Student: What surface does the binder cover on this target, a DUF4258 domain-containing protein from a Chloroflexota bacterium?

Target: MELDYSDHALFRMRRRLISAESVEAVVDAPGLRVPDRNDPTIERFFGRYSLDDDRVLRVAVNTTASPWRIVTVFFDHRMRGRL

Starting binder: DVSEIYVMARELATQIENGEVDAEIVEFIIDKERRYLRRARRRGRRISRRERRRLRALRRTLRRIVIGLRRSRGRRIPREVRRLARTLERILNQ

A model of the two together, with the target as the first chain:
């Protein structure tokens, strides 16, 4: 899967040690995928960081771009254990 | 495009609630706004009065968040910063 990363997403991934492989895994097979209420071009993708790590990545994706564009990425700790 | 700045800023409210924020992350968004405005000026692109007002309010709020985060020195997110996160939502949902 080819994804276009914003400079902000890359900055956050570096600071939080989030791998591109983990982001691709969540976008490809999310545990939860919901539209953004404020911006119709954006969908939020949620998934476990790994099989052994129940932290949940939250990925804001512009799904109207080609390739899809990763706008931002962070851990959503309120979702921990729910996926 | 300015829509990404708004998305990034909207997500900050959740990031603040999660403690997944630091001053550098917020400063990055302020810098993206500055670069957006600079590019628009260089290219002669008109930015509406409403959008300029919204971006100014956003920048002022983000600067206050940066100050609060730096005063805490990365410890617990201050109550004032949490209140400013709600201000962001008001600015961005207008």
């Amino acid at each position: 899967m080819e994804l276009d990363y914003s400079d902000h997403a890359l900055f956050r991934m570096r600071r939080r040690l989030i791998s591109a492989e983990s982001v691709e895994a969540v976008v490809d097979a999310p545990g939860l995928r919901v539209p953004d209420r404020n911006d119709p071009t954006i969908e939020r993708f949620f998934g476990r960081y790994s099989l052994d790590d129940d932290r949940v990545l939250r990925v804001a994706v512009n799904t109207t771009a080609s390739p899809w564009r990763i706008v931002t990425v962070f851990f959503d700790h309120r979702m921990r254990g729910r996926l | 495009d300015v829509s990404e700045i708004y998305v990034m800023a909207r997500e900050l409210a959740t990031q603040i609630e999660n403690g997944e924020v630091d001053a550098e992350i917020v400063e990055f968004i302020i810098d993206k706004e500055r670069r957006y405005l600079r590019r628009a000026r260089r290219r002669g692109r008109r930015i509406s009065r409403r959008e300029r007002r919204r971006l100014r309010a956003l920048r002022r709020t983000l600067r206050r968040i940066v100050i609060g985060l730096r005063r805490s020195r990365g410890r617990r997110i201050p109550r004032e910063v949490r209140r400013l996160a709600r201000t962001l939502e008001r600015i961005l949902n207008q």

Tutor: It covers a helix and neighboring strands, where arginines surround aromatic and other nonpolar side chains. The binder meets them mainly with its first two helices and the loop between. All the structures and binding effects we discuss are computed, not measured.

Student: What does Glu20→Gln do to the starting design?

Tutor: Glu20, in the binder's loop, forms a salt bridge with target Arg16, hydrogen-bonds to His77 and, through its backbone, Arg12, and rests against Phe75. Predicted binding is weaker, so the start remains the running best. Gln keeps only the His77 contacts, and neighboring binder residues lose some packing. The loop may be seated less well, though that need not mean charge is essential here.

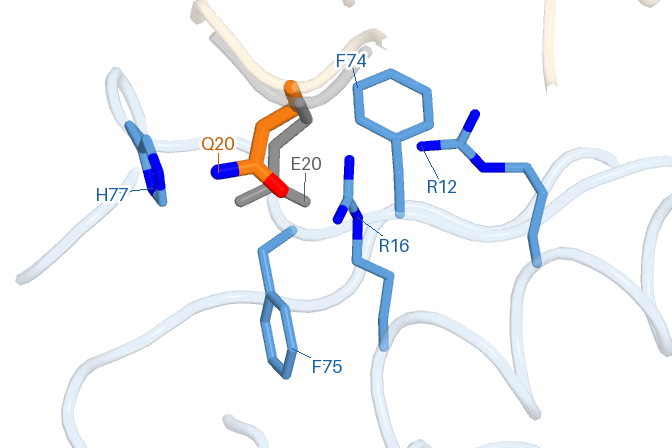
Glu20→Gln near target Arg12, Arg16 and His77, with the old side chain gray, the new one orange and target residues blue. Throughout, dashed lines are the polar contacts of just the one model drawn; the text goes by what most predictions agree on, which may be fewer bonds.

Student: And Glu4→Gln + Val21→Gln?

Tutor: Glu4, in the first helix, pairs with target Arg69 and lies against Val71, while the binder's loop residue Val21 grazes target Arg16. This design is predicted to bind far worse and is dropped. Gln4 hardly reaches either partner, and Gln21 makes no lasting contact. The lost salt bridge is a plausible cause, but the two mutations cannot be separated.

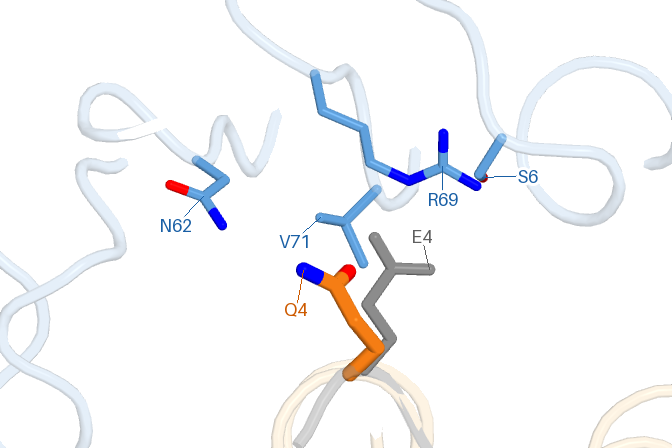
Glu4→Gln beside target Arg69 and Val71.

Student: How about Val7→Arg + Val21→Asp?

Tutor: Val7, in the first helix, sits on target Ile42 and Val71; Val21 again just brushes Arg16. The pair is expected to reduce affinity sharply and is set aside. Arg7 gains a salt bridge to target Asp39 but leaves Ile42, and binder Glu4 loses its contacts. Asp21 still only skims Arg16. A long, charged side chain may fit this nonpolar patch poorly, although position 21 could also be responsible.

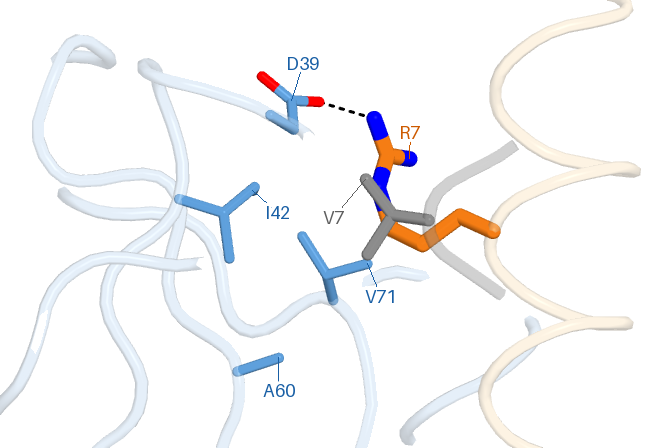
Val7→Arg among target Asp39, Ile42 and Val71.

Student: What happens with Ile25→Lys?

Tutor: Ile25, in the second helix, leans on target Arg12. The design underperforms badly in silico, so Ile stays. Lys touches target Phe11 and Arg12 but brings its positive charge close to that arginine, and binder Ile29 comes away from target His8. Repulsion is the likely problem.

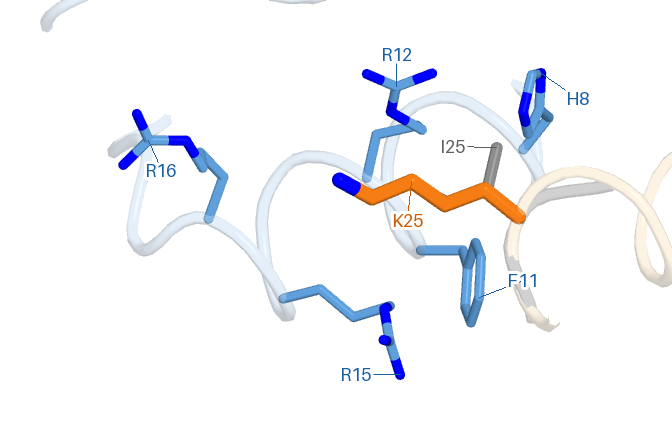
Ile25→Lys facing target Phe11 and Arg12.

Student: What about Glu17→Thr?

Tutor: Glu17, late in the first helix, makes a salt bridge with target Arg78. The mutation is predicted to be tolerated, without displacing the running best. Thr scarcely touches Arg78, which suggests that this ion pair contributes little, as is common where water competes for the charges.

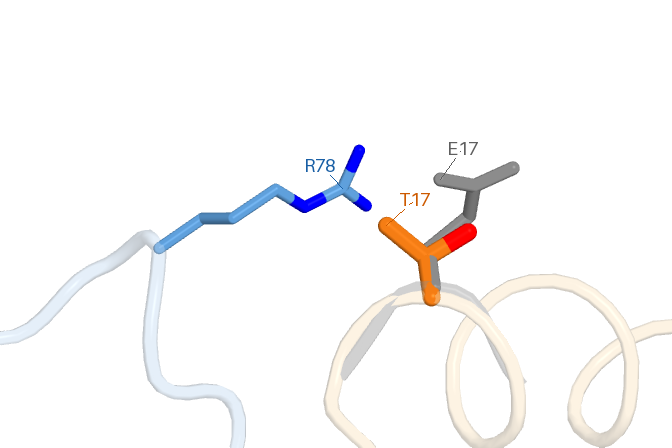
Glu17→Thr next to target Arg78.

Student: And Met8→Ile + Asn18→Thr?

Tutor: Both are in the first helix. Met8 contacts target His8, while Asn18 lies against target Asp76 and His77 and hydrogen-bonds to the backbone of His77 and Arg78. The design outperforms the start in silico and becomes the running best. Ile8 touches target Val71 as well as His8, and Thr18 rests on His77 and Arg78 without those hydrogen bonds. The added nonpolar packing may help, but neither mutation can be credited alone.

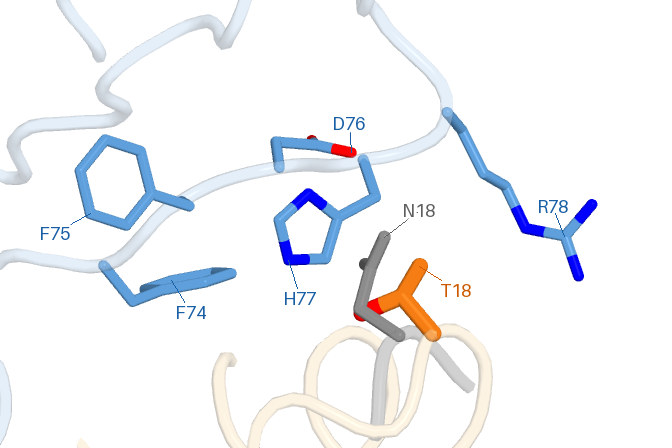
Asn18→Thr alongside target Asp76, His77 and Arg78.

Student: How does Glu11→Asp + Glu17→Asp compare with that?

Tutor: Glu11, midway along the first helix, pairs with target Arg58 and touches Thr72 and Phe74, though it sits near the like-charged Asp36. Glu17 pairs with target Arg78. Predicted binding is about the same, and neither mutation is kept. Asp11 bridges to both Arg44 and Arg58, while Asp17 nearly loses Arg78. A shorter acid seems able to serve at position 11.

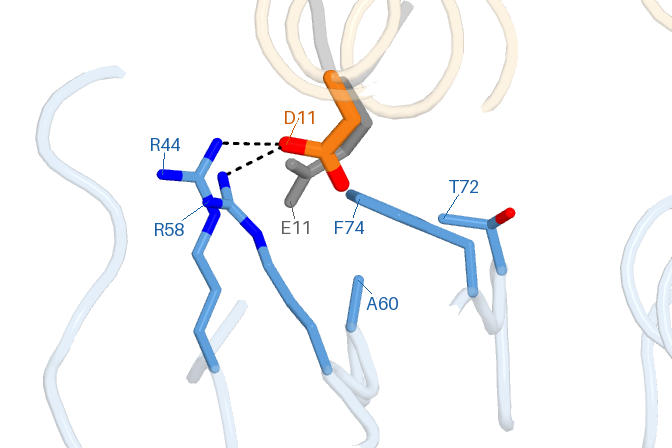
Glu11→Asp near target Arg44, Arg58 and Phe74.

Student: What of Gln15→Met + Ile25→Ser?

Tutor: Gln15, in the first helix, hydrogen-bonds to target Arg12 and packs against it and Phe74. Ile25 now touches target Arg12 and Arg15. Expected affinity is essentially unchanged, so the running best stands. Met15 keeps only Phe74, while Ser25 hydrogen-bonds to Arg12 and, through its backbone, to target His8. The effects could offset each other, but position 25 apparently can accept a small, neutral polar residue.

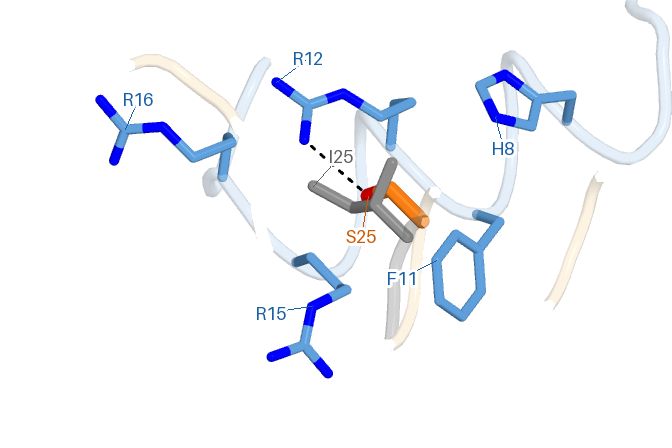
Ile25→Ser beside target His8 and Arg12.

Student: Then what does Glu11→Tyr do?

Tutor: It replaces the acid that pairs with target Arg58 and touches Thr72 and Phe74. The design is predicted to bind worse and is discarded. Tyr hydrogen-bonds to target Asp36 and spreads over Arg44, Ala60, Thr72 and Phe74, but has no salt bridge. Broader packing apparently cannot make up for the missing negative charge.

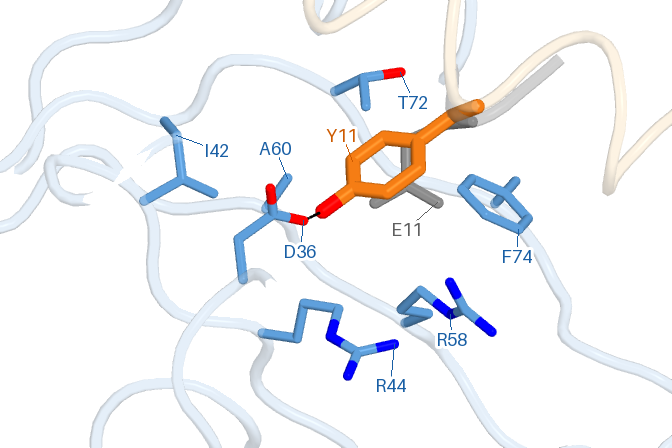
Glu11→Tyr amid target Asp36, Arg44, Arg58 and Phe74.

Student: And Ile25→Arg + Arg35→Asn?

Tutor: In the second helix, Ile25 lies against target Arg12 and Arg15, and Arg35 forms a salt bridge with target Asp7. The combination is predicted to be highly damaging, so both original residues stay. Arg25 puts positive charge beside Arg12, which loses its contacts with binder Gln15 and the Glu20 backbone. Asn35 has no stable partner. The resemblance to Lys25 points to repulsion, though the lost Asp7 bridge may add to it.

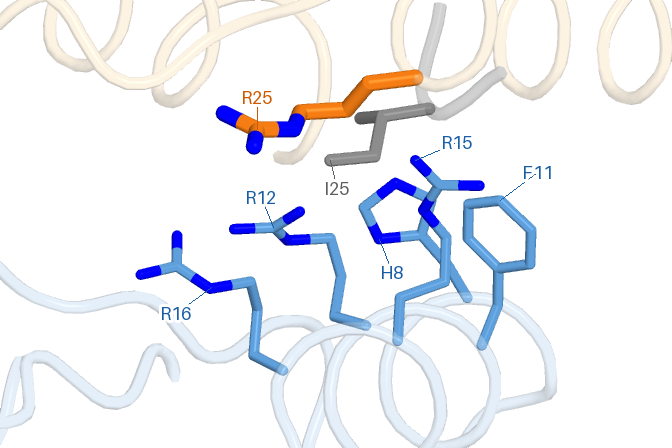
Ile25→Arg close to target Arg12 and Arg15.

Student: How does Val7→Leu + Phe28→Trp fare?

Tutor: Val7 touches target Asp39, Ile42 and Val71, and Phe28, in the second helix, covers target Asp7, His8 and Phe11. Predicted binding is weaker, and the pair is not adopted. Leu7 retains Ile42 and Val71, and Trp28 has the same partners as Phe, so these contacts explain little. Binder Ile29 leaves target His8, hinting that the extra bulk shifts the fit, but either mutation could be the cause.

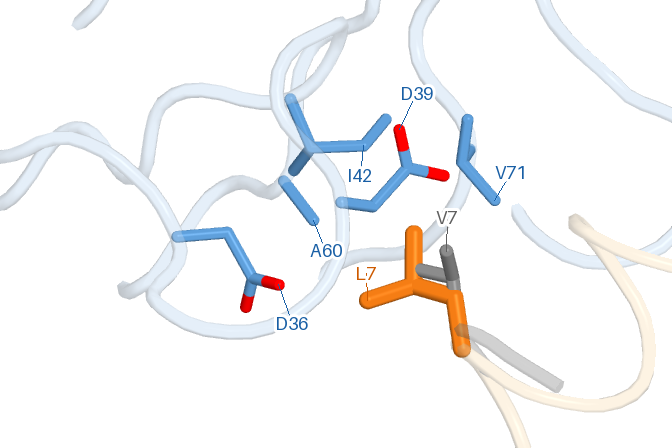
Val7→Leu against target Ile42 and Val71.

Student: What about Glu20→Lys + Glu24→Leu?

Tutor: Glu20 engages target Arg12, Arg16, Phe74 and His77. Glu24, early in the second helix, packs and forms a salt bridge with target Arg15. The design performs about equally in silico, leaving the running best in place. Lys20 only grazes His77, and Leu24 still lies on Arg15, while binder Thr14, Glu17 and Ile25 pick up contacts. The contacts do not clearly explain why this passes when Gln20 does not, but an acid at 20 seems not to be strictly required.

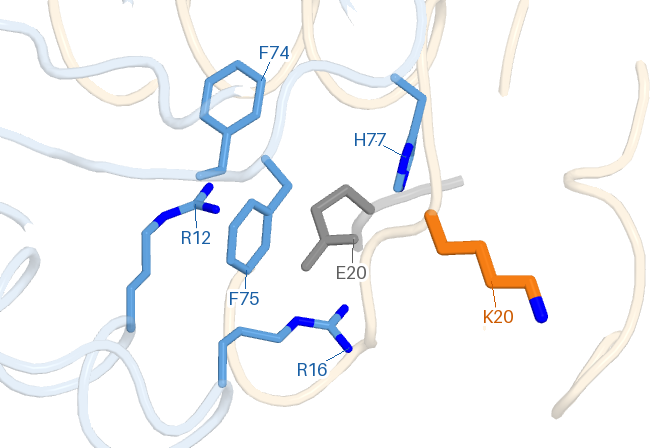
Glu20→Lys near target Arg12, Arg16 and His77.

Student: And Gln15→Ser?

Tutor: Gln15 rests on target Arg12 and Phe74 and hydrogen-bonds to the arginine. This mutation is expected to enhance affinity, and it joins Ile8 and Thr18 in the running best. Ser keeps the hydrogen bond and the Phe74 contact. Binder Thr14 now reaches target Arg58, while Thr18 trades Arg78 for Phe74 and a hydrogen bond to the His77 backbone. The smaller side chain may let the helix settle closer.

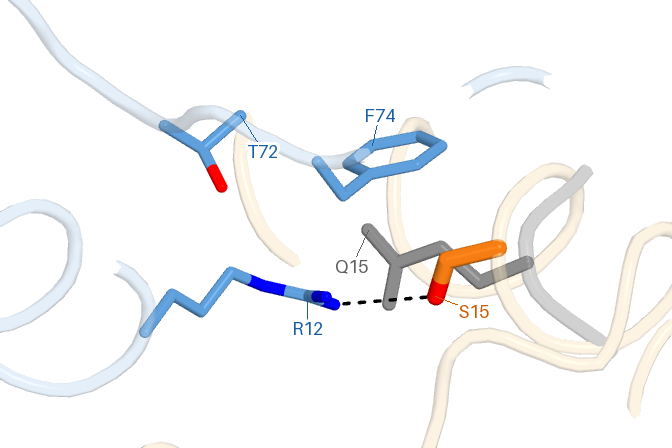
Gln15→Ser by target Arg12 and Phe74.

Student: What does Arg39→Ala do?

Tutor: The binder's Arg39, further along the second helix, has no persistent contact with the target. Predicted binding hardly changes, and Arg is retained. Ala makes no lasting contact either, consistent with a position outside the interface.

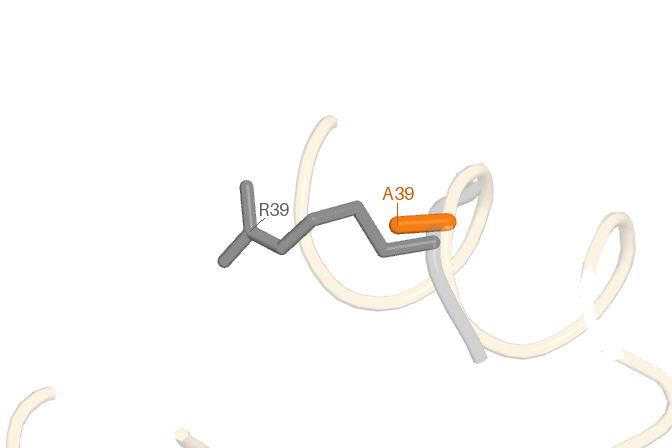
Arg39→Ala on the binder, with no target residue near enough to be drawn.

Student: How about Thr14→Lys + Asp22→Ser?

Tutor: Thr14, in the first helix, lies on target Arg58 and Phe74, and the loop's Asp22 forms salt bridges with target Arg15 and Arg16. The design underperforms in silico and is not carried forward. Lys14 still touches Arg58 but brings like charge near target Arg44, and Ser22 loses its hold. Binder Ser15 and Thr18 also lose their hydrogen bonds. Both mutations make the binder less negative opposite arginines, so either could account for the result.

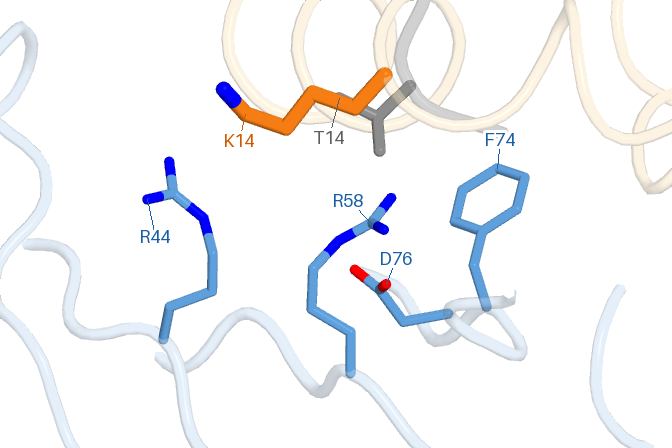
Thr14→Lys near target Arg44, Arg58 and Phe74.

Student: And Glu11→Leu?

Tutor: Here Glu11 pairs with target Arg58 and touches Ala60 and Thr72, still close to Asp36. Leu is predicted to bind much worse, so Glu stays. It contacts target Thr72 and Phe74 but cannot form the salt bridge, and binder Thr14 and Thr18 lose some contacts. Together with Asp and Tyr, this suggests that negative charge matters here. Tyr may suffer less because it hydrogen-bonds and packs more widely.

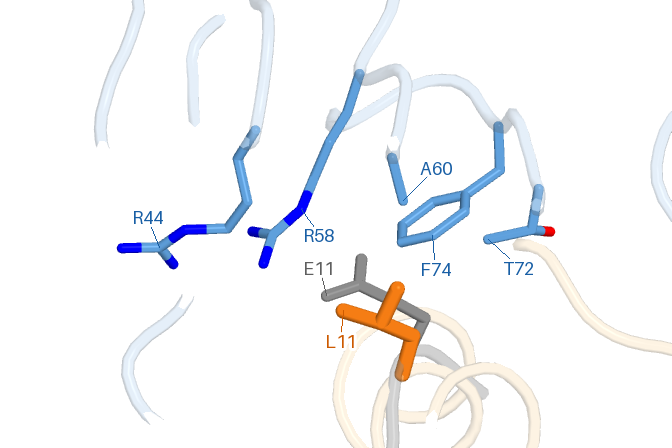
Glu11→Leu beside target Arg58, Thr72 and Phe74.

Student: What happens with Glu24→Met?

Tutor: Glu24 lies against target Phe11 and Arg15, forming a salt bridge with the latter. Met is predicted to be tolerated, with no clear gain, so the running best holds. It packs against both residues without the ion pair. As with Leu24, nonpolar contact appears sufficient.

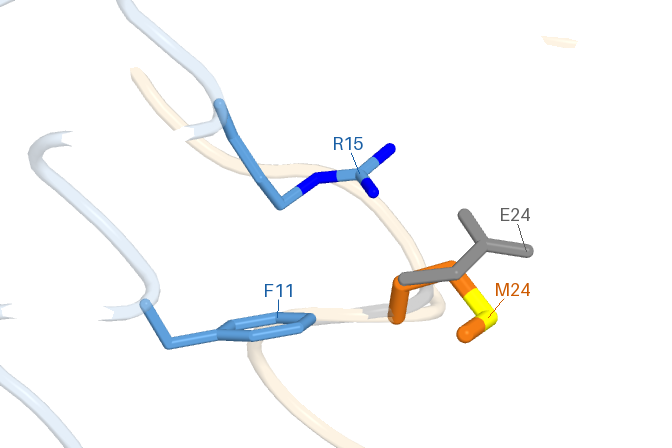
Glu24→Met against target Phe11 and Arg15.

Student: Which design is best overall?

Tutor: The one carrying Met8→Ile + Gln15→Ser + Asn18→Thr. It is predicted to bind far better than the start, and its modelled interface is confident.

Final binder: DVSEIYVIARELATSIETGEVDAEIVEFIIDKERRYLRRARRRGRRISRRERRRLRALRRTLRRIVIGLRRSRGRRIPREVRRLARTLERILNQ

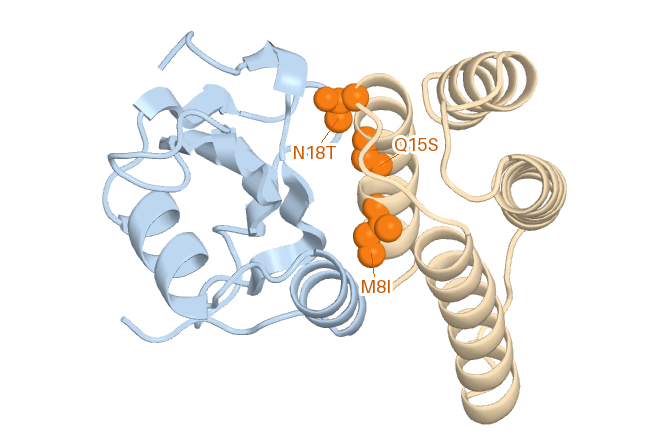
The whole final complex, with the target pale blue, the binder pale orange and the side chains that differ from the start as orange spheres.

Student: So what does this target want from a binder?

Tutor: The predictions favor an acid at binder position 11, facing target Arg58, and a small hydrogen-bonding residue at 15, between target Arg12 and Phe74. They favor Ile8 and Thr18 as a pair. Val7 on the target's nonpolar strand patch and Phe28 on its helix look worth keeping at their present size, as do Glu4, Thr14 and Asp22 for their contacts with target arginines, although all that evidence comes from paired mutations. Glu20 is the safer choice in the loop, while positions 17, 24 and 39 appear flexible.

The predictions argue against positive charge at 25, and possibly at 7 and 14, and against trading the acid at 11 for extra packing. They favor compact side chains on the target's nonpolar patches, with acidic or neutral ones facing its arginines.